# Antibody replacements against a cupredoxin domain

The target is a cupredoxin domain-containing protein from Actinomycetes, possibly a single domain of it.

Target sequence: MTITVHVGAVVTWTNADQDSHTVTSVPPASQLQSPALNTSGVYRHTFTAAGTYAYLCTIHPFMTGTVVVTR

The binder is an antibody Fv, numbered sequentially along each chain.

Starting design: VH: EVQLQQSGPELVKPGASVKMSCKASGYTSTTDYMHWVKQKPGQGLEWIGYINLSDGTIKYNEKFKGKATLTSDKSSSTAYMELSSLTSEDSAVYYCARGLAFEYWGQGTLVTVSA VL: DIVMTQSPATLSVTPGDRVSLSCRASQSVIVFLHWYRQKSHESPRLLIKYATVLESGIPSRFSGSGSGSDFTLSINSVEPEDVGVYYCQNLYGSSLTFGSGTKLEIK

In silico complex, binder last:
Amino acid sequence: MTITVHVGAVVTWTNADQDSHTVTSVPPASQLQSPALNTSGVYRHTFTAAGTYAYLCTIHPFMTGTVVVTR
Amino acid sequence: EVQLQQSGPELVKPGASVKMSCKASGYTSTTDYMHWVKQKPGQGLEWIGYINLSDGTIKYNEKFKGKATLTSDKSSSTAYMELSSLTSEDSAVYYCARGLAFEYWGQGTLVTVSA
Amino acid sequence: DIVMTQSPATLSVTPGDRVSLSCRASQSVIVFLHWYRQKSHESPRLLIKYATVLESGIPSRFSGSGSGSDFTLSINSVEPEDVGVYYCQNLYGSSLTFGSGTKLEIK
Repeated sequence: MTITVHVGAVVTWTNADQDSHTVTSVPPASQLQSPALNTSGVYRHTFTAAGTYAYLCTIHPFMTGTVVVTR
Repeated sequence: EVQLQQSGPELVKPGASVKMSCKASGYTSTTDYMHWVKQKPGQGLEWIGYINLSDGTIKYNEKFKGKATLTSDKSSSTAYMELSSLTSEDSAVYYCARGLAFEYWGQGTLVTVSA
Repeated sequence: DIVMTQSPATLSVTPGDRVSLSCRASQSVIVFLHWYRQKSHESPRLLIKYATVLESGIPSRFSGSGSGSDFTLSINSVEPEDVGVYYCQNLYGSSLTFGSGTKLEIK
């Protein structure tokens, strides 16, 4: 899943699933480092620099995403 | 140290079935997902599917639905794969692998289907 | 359904050479691409994960680059132990496919 936001945006991840998930930057990036989010768990991050930020769930294969941050 | 130990080689006849095992041991911070990969002699790698050792959730590569059946035993940390209706096209080494980037691989199980 | 195309199919080199192996995805996988080496009669071994990250225990002569659909594995000074077949793999969306491999040989 890819979303696009402007610099300064706060992105909120909400776990709507029964399973736990994480929001974790793809190495070598480290900006996103959520704990395990149980059902209804929330993780927020403010993006202050333009760029493309790939992330994954460290628990489930195939669960990946991207945030594109524009000026 | 994570280790994946697979069952020994199998020589089987066409039309039969075979069931092989992959036992996980050692400490790991990786996921509970066990993947299976096929490699025919002298050829590349083909993903078969995965099974979650904790809850039994399964995903198959569509090409292997009806050919491969994945099961697991949580208490022994063992995944199983059964191949049915064997033909010569099923002769291959079968690997189990674990980790988000397949950091850990078993040693492989050779299956030879011989008439 | 992401097809991974590797080139060349075979690469014959002299120890000490710098080599580059190419992997192209039929559509963008962003950075969700991994590289493995398989020595004769052995299981594959992870070398590079997420296109550029060197796996623990892998010699620093190995490196990865690229993003999107074009990726390169580099060995800056080939050693005899590097003989084997190199595979790239994507794990993106619902796709998990391997490339056809590049065989690295010593002349």

The target site combines a strand surface (A54, L56, T64) with loops carrying V26, P27 and T58 through F62. Structures and binding outcomes alike are computed, and nothing here is measured. Each mutant is made from, and compared with, the best design so far, called the template. Residues marked heavy or light belong to the binder.

## Mutant 1

Categorise light S94G: affinity-enhancing, affinity-reducing, or affinity-neutral.

Prediction: Affinity-neutral. Serine and glycine at this CDR-L3 position both only graze target F62, so the hydroxyl seems dispensable. The starting design remains the template.

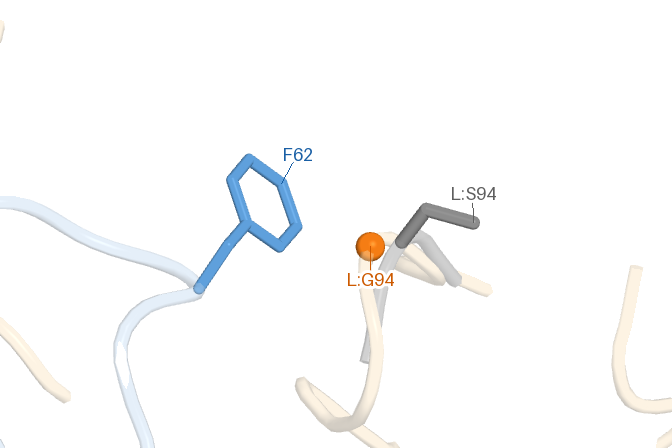
Light S94G beside target F62, with the old side chain gray, the new one orange and target residues blue. Here and below, any dashes link polar atoms that lie close in one sampled model; the description keeps to bonds found in a majority of the models.

## Mutant 2

Is heavy L100R/light Y50F/light S95L deleterious to binding?

Prediction: Yes, deleterious, and it is dropped. In the template, heavy L100 (CDR-H3) packs against target T58, light Y50 (CDR-L2) covers target V26, P27 and L56, and light S95 brushes target F62. The mutant has no reliable pose. Arginine's charge may suit this largely nonpolar surface poorly, but no replacement is isolated.

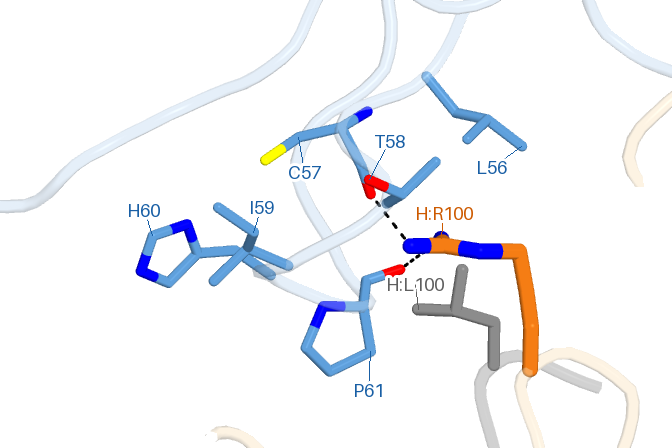
Heavy L100R with target L56 through P61.

## Mutant 3

After heavy Y33I/Y50L, does the binder bind more or less avidly?

Prediction: More avidly, it seems, and this becomes the template. Heavy I33 (CDR-H1) keeps tyrosine's contact with target P61 but loses H60; heavy L50 (CDR-H2) keeps target F62 but loses P61.

Heavy N52 now hydrogen-bonds to the target I59 backbone, and heavy T57 meets target H60 and F62. Heavy W47 and light L91 and L96 stop packing on target F62. Smaller side chains may let this loop settle against CDR-H2, though the credit belongs to the pair.

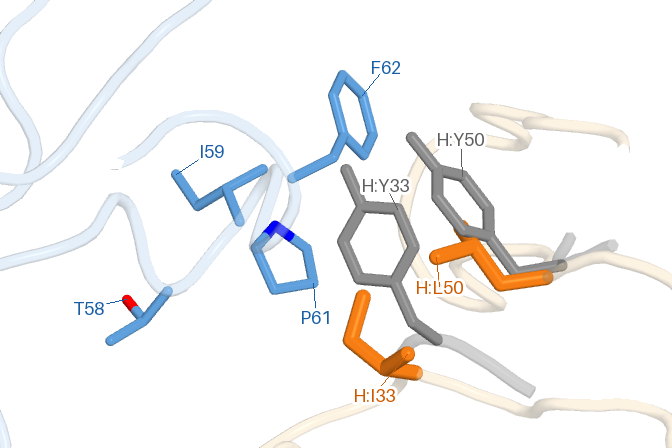
Heavy Y33I/Y50L with target T58, I59, P61 and F62, the old binder superimposed on the new pose.

## Mutant 4

Does heavy T31S/light Y50G/light Y92W make the binder stickier?

Prediction: No, far less sticky; the template stays. No dependable pose emerges. Heavy T31 only skims target T58, and light Y92 target T2 and T64, whereas glycine removes the light Y50 ring from target V26 and P27. That loss is a plausible but unproven cause.

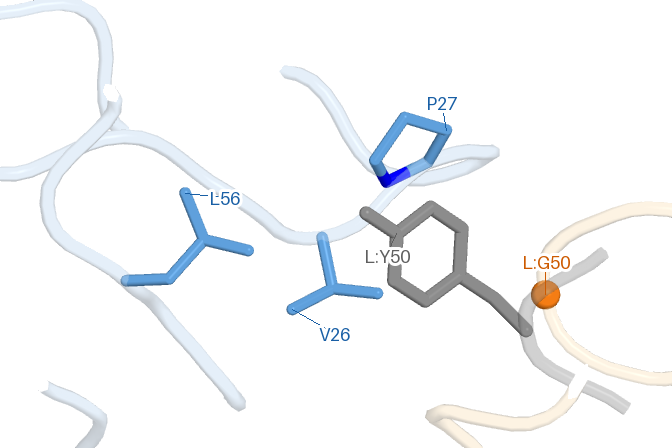
Light Y50G with target V26, P27 and L56.

## Mutant 5

Describe how the heavy T31N mutant binds compared with the template.

Prediction: It binds about as the template does and is not kept. In CDR-H1, asparagine turns a glancing contact with target T58 into a hydrogen bond to its backbone. The bond may merely replace one to water.

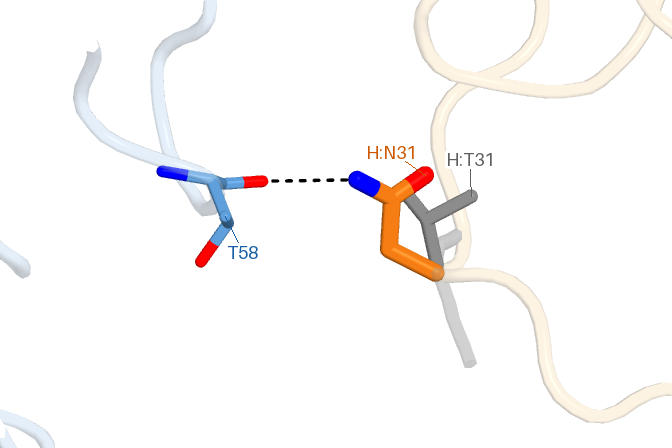
Heavy T31N beside target T58.

## Mutant 6

Categorise heavy D55Q/light V31W: affinity-enhancing, affinity-reducing, or affinity-neutral.

Prediction: Strongly affinity-reducing, so it is discarded. Heavy D55 (CDR-H2) lies loosely by target I59 and H60, and light V31 (CDR-L1) by target V26 and A54. The mutant's placement is uncertain. Tryptophan may be too bulky here, but its effect cannot be separated from glutamine's.

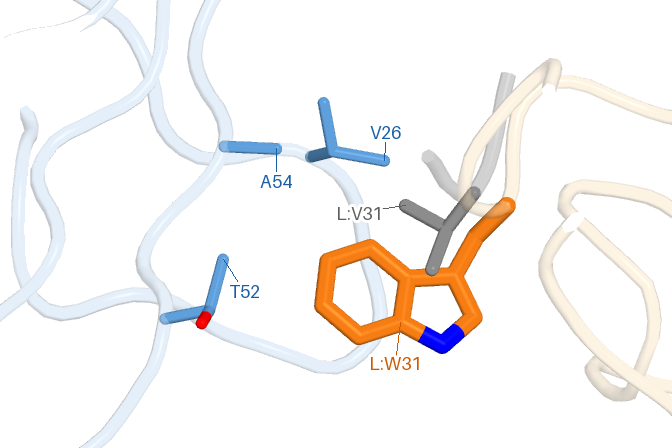
Light V31W with target V26, T52 and A54.

## Mutant 7

Is light L91T deleterious to binding?

Prediction: No; it is advantageous and becomes the template. Either side chain only grazes target T64, but its CDR-L3 neighbours now engage that residue: light Y92 packs against it and the light G93 backbone hydrogen-bonds to it. Packing of heavy L100 on target T58 and light I30 on target T66 is lost. The smaller threonine probably helps indirectly, by letting the loop reseat.

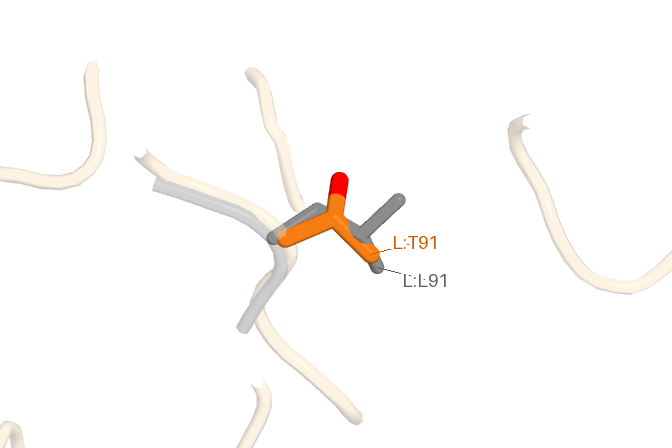
Light L91T, with no target residue near enough to draw.

## Mutant 8

After heavy T57S/light Y50V, does the binder bind more or less avidly?

Prediction: Much less avidly, it seems; the template stands. The pose changes. Heavy S57, lacking threonine's methyl, loses target H60 and F62 and finds no stable partner. Light V50 meets target L56 and P61 instead of V26 and P27. Trimming either anchor could be responsible.

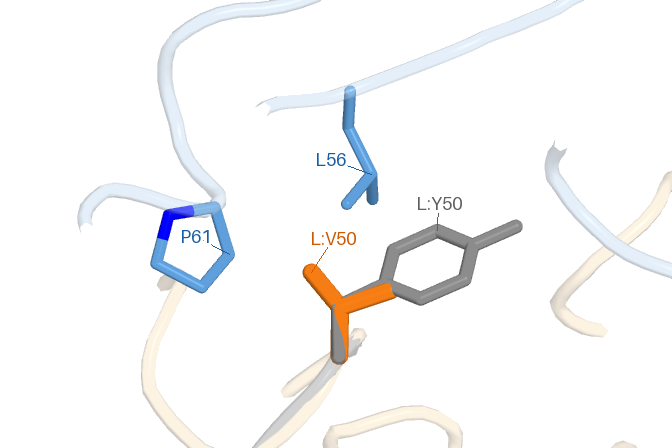
Light Y50V with target L56 and P61, the old binder superimposed on the new pose.

## Mutant 9

Does light Y50W make the binder stickier?

Prediction: No, less sticky, and tyrosine stays. Tryptophan rests on the same target V26 and P27, so the contacts do not explain the decline. Aromatic character alone appears insufficient.

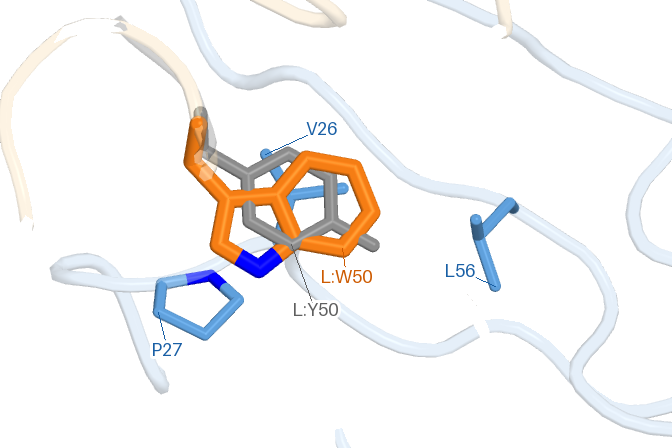
Light Y50W with target V26, P27 and L56.

## Mutant 10

Describe how the heavy L100F mutant binds compared with the template.

Prediction: It binds much like the template, which keeps leucine. Leucine packs against target P61, and phenylalanine also reaches L56 and T58. There seems to be room for a ring, but the wider contact brings no evident gain.

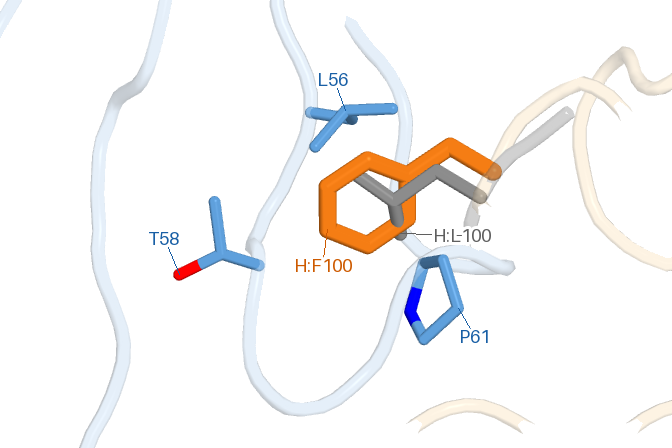
Heavy L100F with target L56, T58 and P61.

## Mutant 11

Categorise heavy I33Y/L100I: affinity-enhancing, affinity-reducing, or affinity-neutral.

Prediction: Strongly affinity-reducing, and not retained. Both template residues rest on target P61, and the mutant has no trustworthy pose. The restored tyrosine may no longer fit the rearranged interface, or isoleucine's branching near the backbone may disturb CDR-H3.

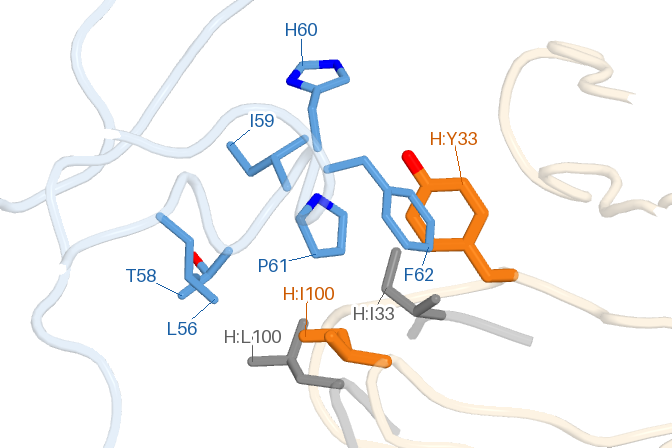
Heavy I33Y/L100I with target L56 and T58 through F62.

## Mutant 12

Is heavy T57S/heavy L100V/light Y50P deleterious to binding?

Prediction: Yes, severely; the template is unchanged. No convincing complex forms. Side chains shrink against target H60 and F62 (heavy 57), P61 (heavy 100), and V26 and P27 (light 50). Proline also restricts the backbone, so several causes are possible.

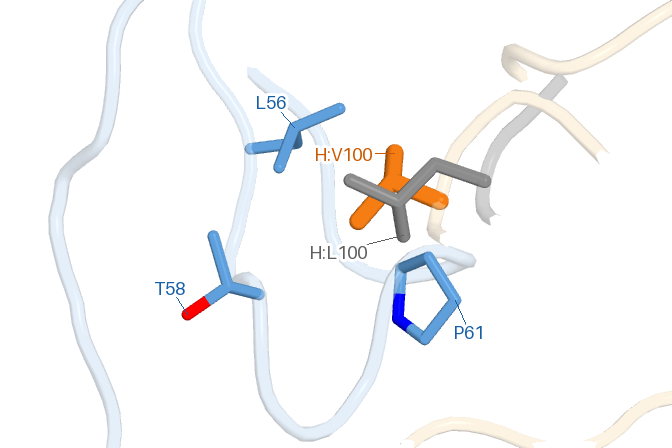
Heavy L100V with target L56, T58 and P61.

## Mutant 13

After heavy I33V/light Y50I/light G93S, does the binder bind more or less avidly?

Prediction: Far less avidly, it seems, and it is set aside. Its pose is unresolved. Valine shortens the side chain facing target P61, isoleucine replaces the ring over target V26 and P27, and serine may strain the backbone that bonds to target T64. Any of these could matter.

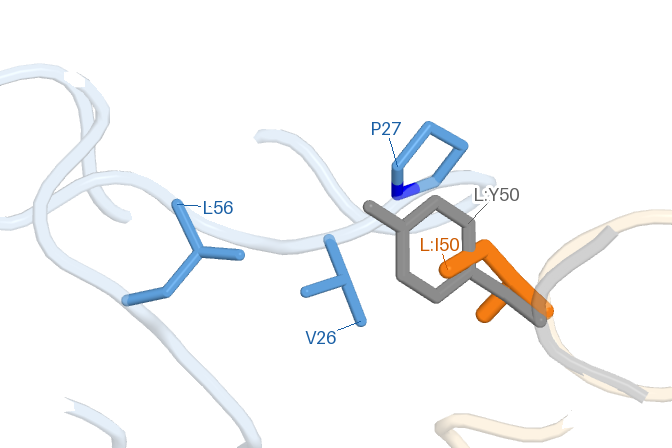
Light Y50I with target V26, P27 and L56, the mutant superimposed on the template's pose.

## Mutant 14

Does heavy D55Y/heavy T57V/light S94G make the binder stickier?

Prediction: Yes, stickier, and it becomes the template. Heavy Y55 packs against target I59, which aspartate only brushed. Heavy V57 keeps threonine's contacts with target H60 and F62, with a methyl in place of the hydroxyl. Light G94 still grazes target F62. Heavy L100 gains target L56, while light Y92 loosens from target T64.

Light S94G alone was neutral earlier, so a more hydrophobic CDR-H2 is the likely explanation, though neither heavy replacement is isolated.

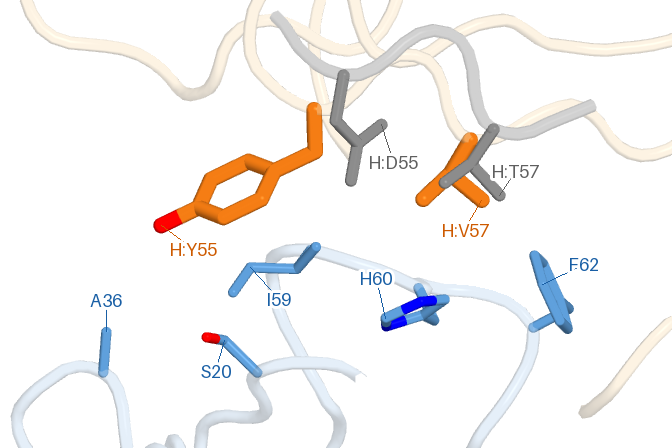
Heavy D55Y/T57V with target S20, A36, I59, H60 and F62.

## Mutant 15

Describe how the heavy I33F/light T52S/light T91F mutant binds compared with the template.

Prediction: It binds far more weakly and is dropped. Heavy F33 still meets target P61, and light 52 has no lasting contact either way. Light F91 packs on target P61 and F62, whereas threonine only skimmed T64. Light Y92 regains target T64 and light G94 forms a backbone-to-backbone hydrogen bond with target F62, but the light G93 bond to target T64 disappears. The added rings may crowd the interface despite the new contacts.

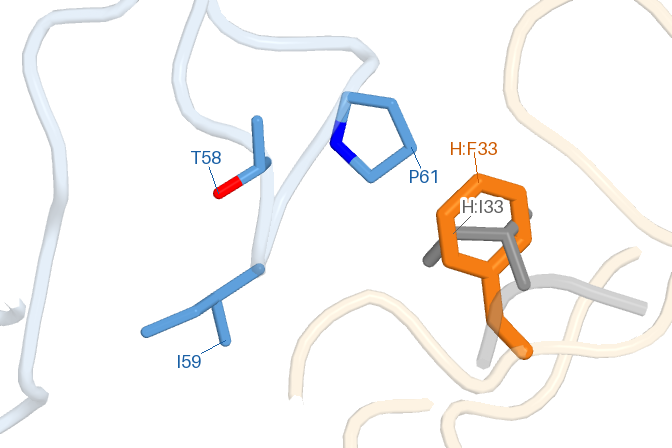
Heavy I33F with target T58, I59 and P61.

## Mutant 16

Categorise light Y92L: affinity-enhancing, affinity-reducing, or affinity-neutral.

Prediction: Affinity-neutral, so tyrosine remains. Both side chains make only slight contact with target T64, suggesting that this template does not need a ring here.

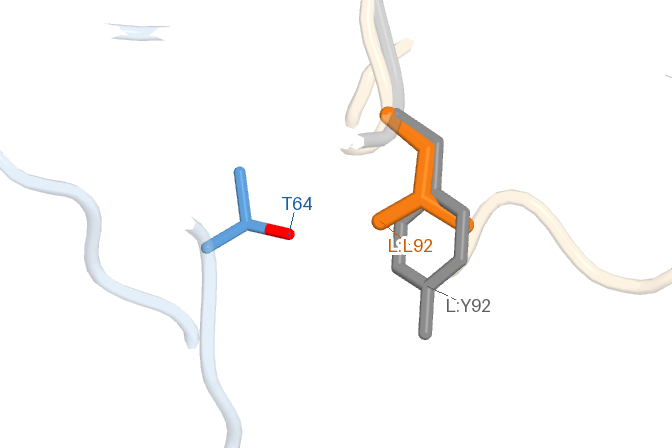
Light Y92L beside target T64.

## Mutant 17

Is heavy Y55D/light Y92N deleterious to binding?

Prediction: Yes, markedly; the template holds. Heavy D55 trades packing on target I59 for a hydrogen bond to H60, and light N92 turns a slight touch on target T64 into a hydrogen bond. Heavy L100 loses target L56. The polar contacts apparently fail to repay the lost nonpolar burial, though either replacement may contribute.

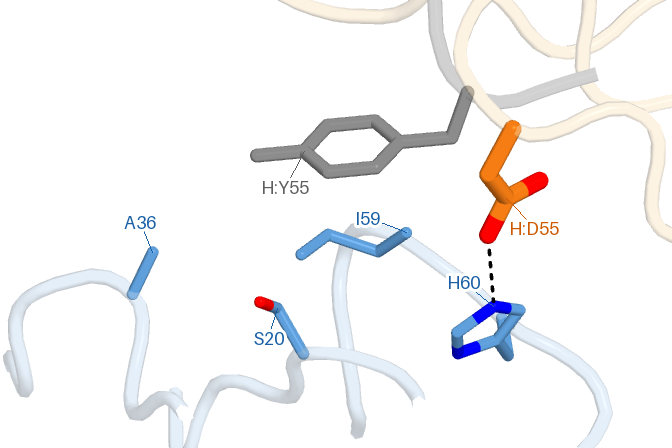
Heavy Y55D with target S20, A36, I59 and H60.

## What the target wants

The best design is mutant 14, carrying heavy Y33I/Y50L/D55Y/T57V and light L91T/S94G. It has a confidently modelled interface and is predicted to bind far better than the starting design.

Final design: VH: EVQLQQSGPELVKPGASVKMSCKASGYTSTTDIMHWVKQKPGQGLEWIGLINLSYGVIKYNEKFKGKATLTSDKSSSTAYMELSSLTSEDSAVYYCARGLAFEYWGQGTLVTVSA VL: DIVMTQSPATLSVTPGDRVSLSCRASQSVIVFLHWYRQKSHESPRLLIKYATVLESGIPSRFSGSGSGSDFTLSINSVEPEDVGVYYCQNTYGGSLTFGSGTKLEIK

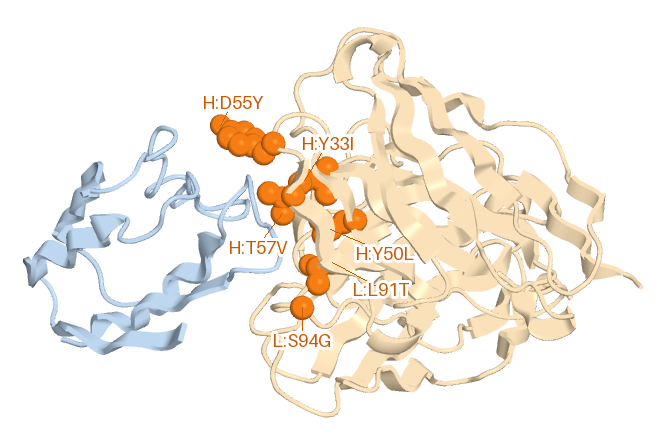
The final complex, target pale blue and binder pale orange, with side chains that differ from the start as orange spheres.

The predictions favor nonpolar packing around the target's T58–F62 loop. Aliphatic heavy I33, L50 and L100 surround target P61, with leucine or phenylalanine serving at heavy 100. Heavy L50, V57 and K59 cover target F62, while aromatic heavy Y55 meets target I59 and heavy N52 hydrogen-bonds to its backbone.

In the light chain, F32 spans target V26, A54, L56 and T64, and V53 meets target P27 and P28, although neither is varied. The predictions favor tyrosine at light 50, over target V26 and P27. They also favor a small threonine at light 91, which seems to let the light G93 backbone bond to target T64.

They disfavor replacing light Y50: every mutant that does so fares worse, though only tryptophan is tested alone. Rings reintroduced at heavy 33, serine at heavy 57 and beta-branched residues at heavy 100 also warrant caution, on evidence from combined replacements only. Extra hydrogen bonds or broader contact do not by themselves improve predicted binding, least of all when nonpolar packing is given up.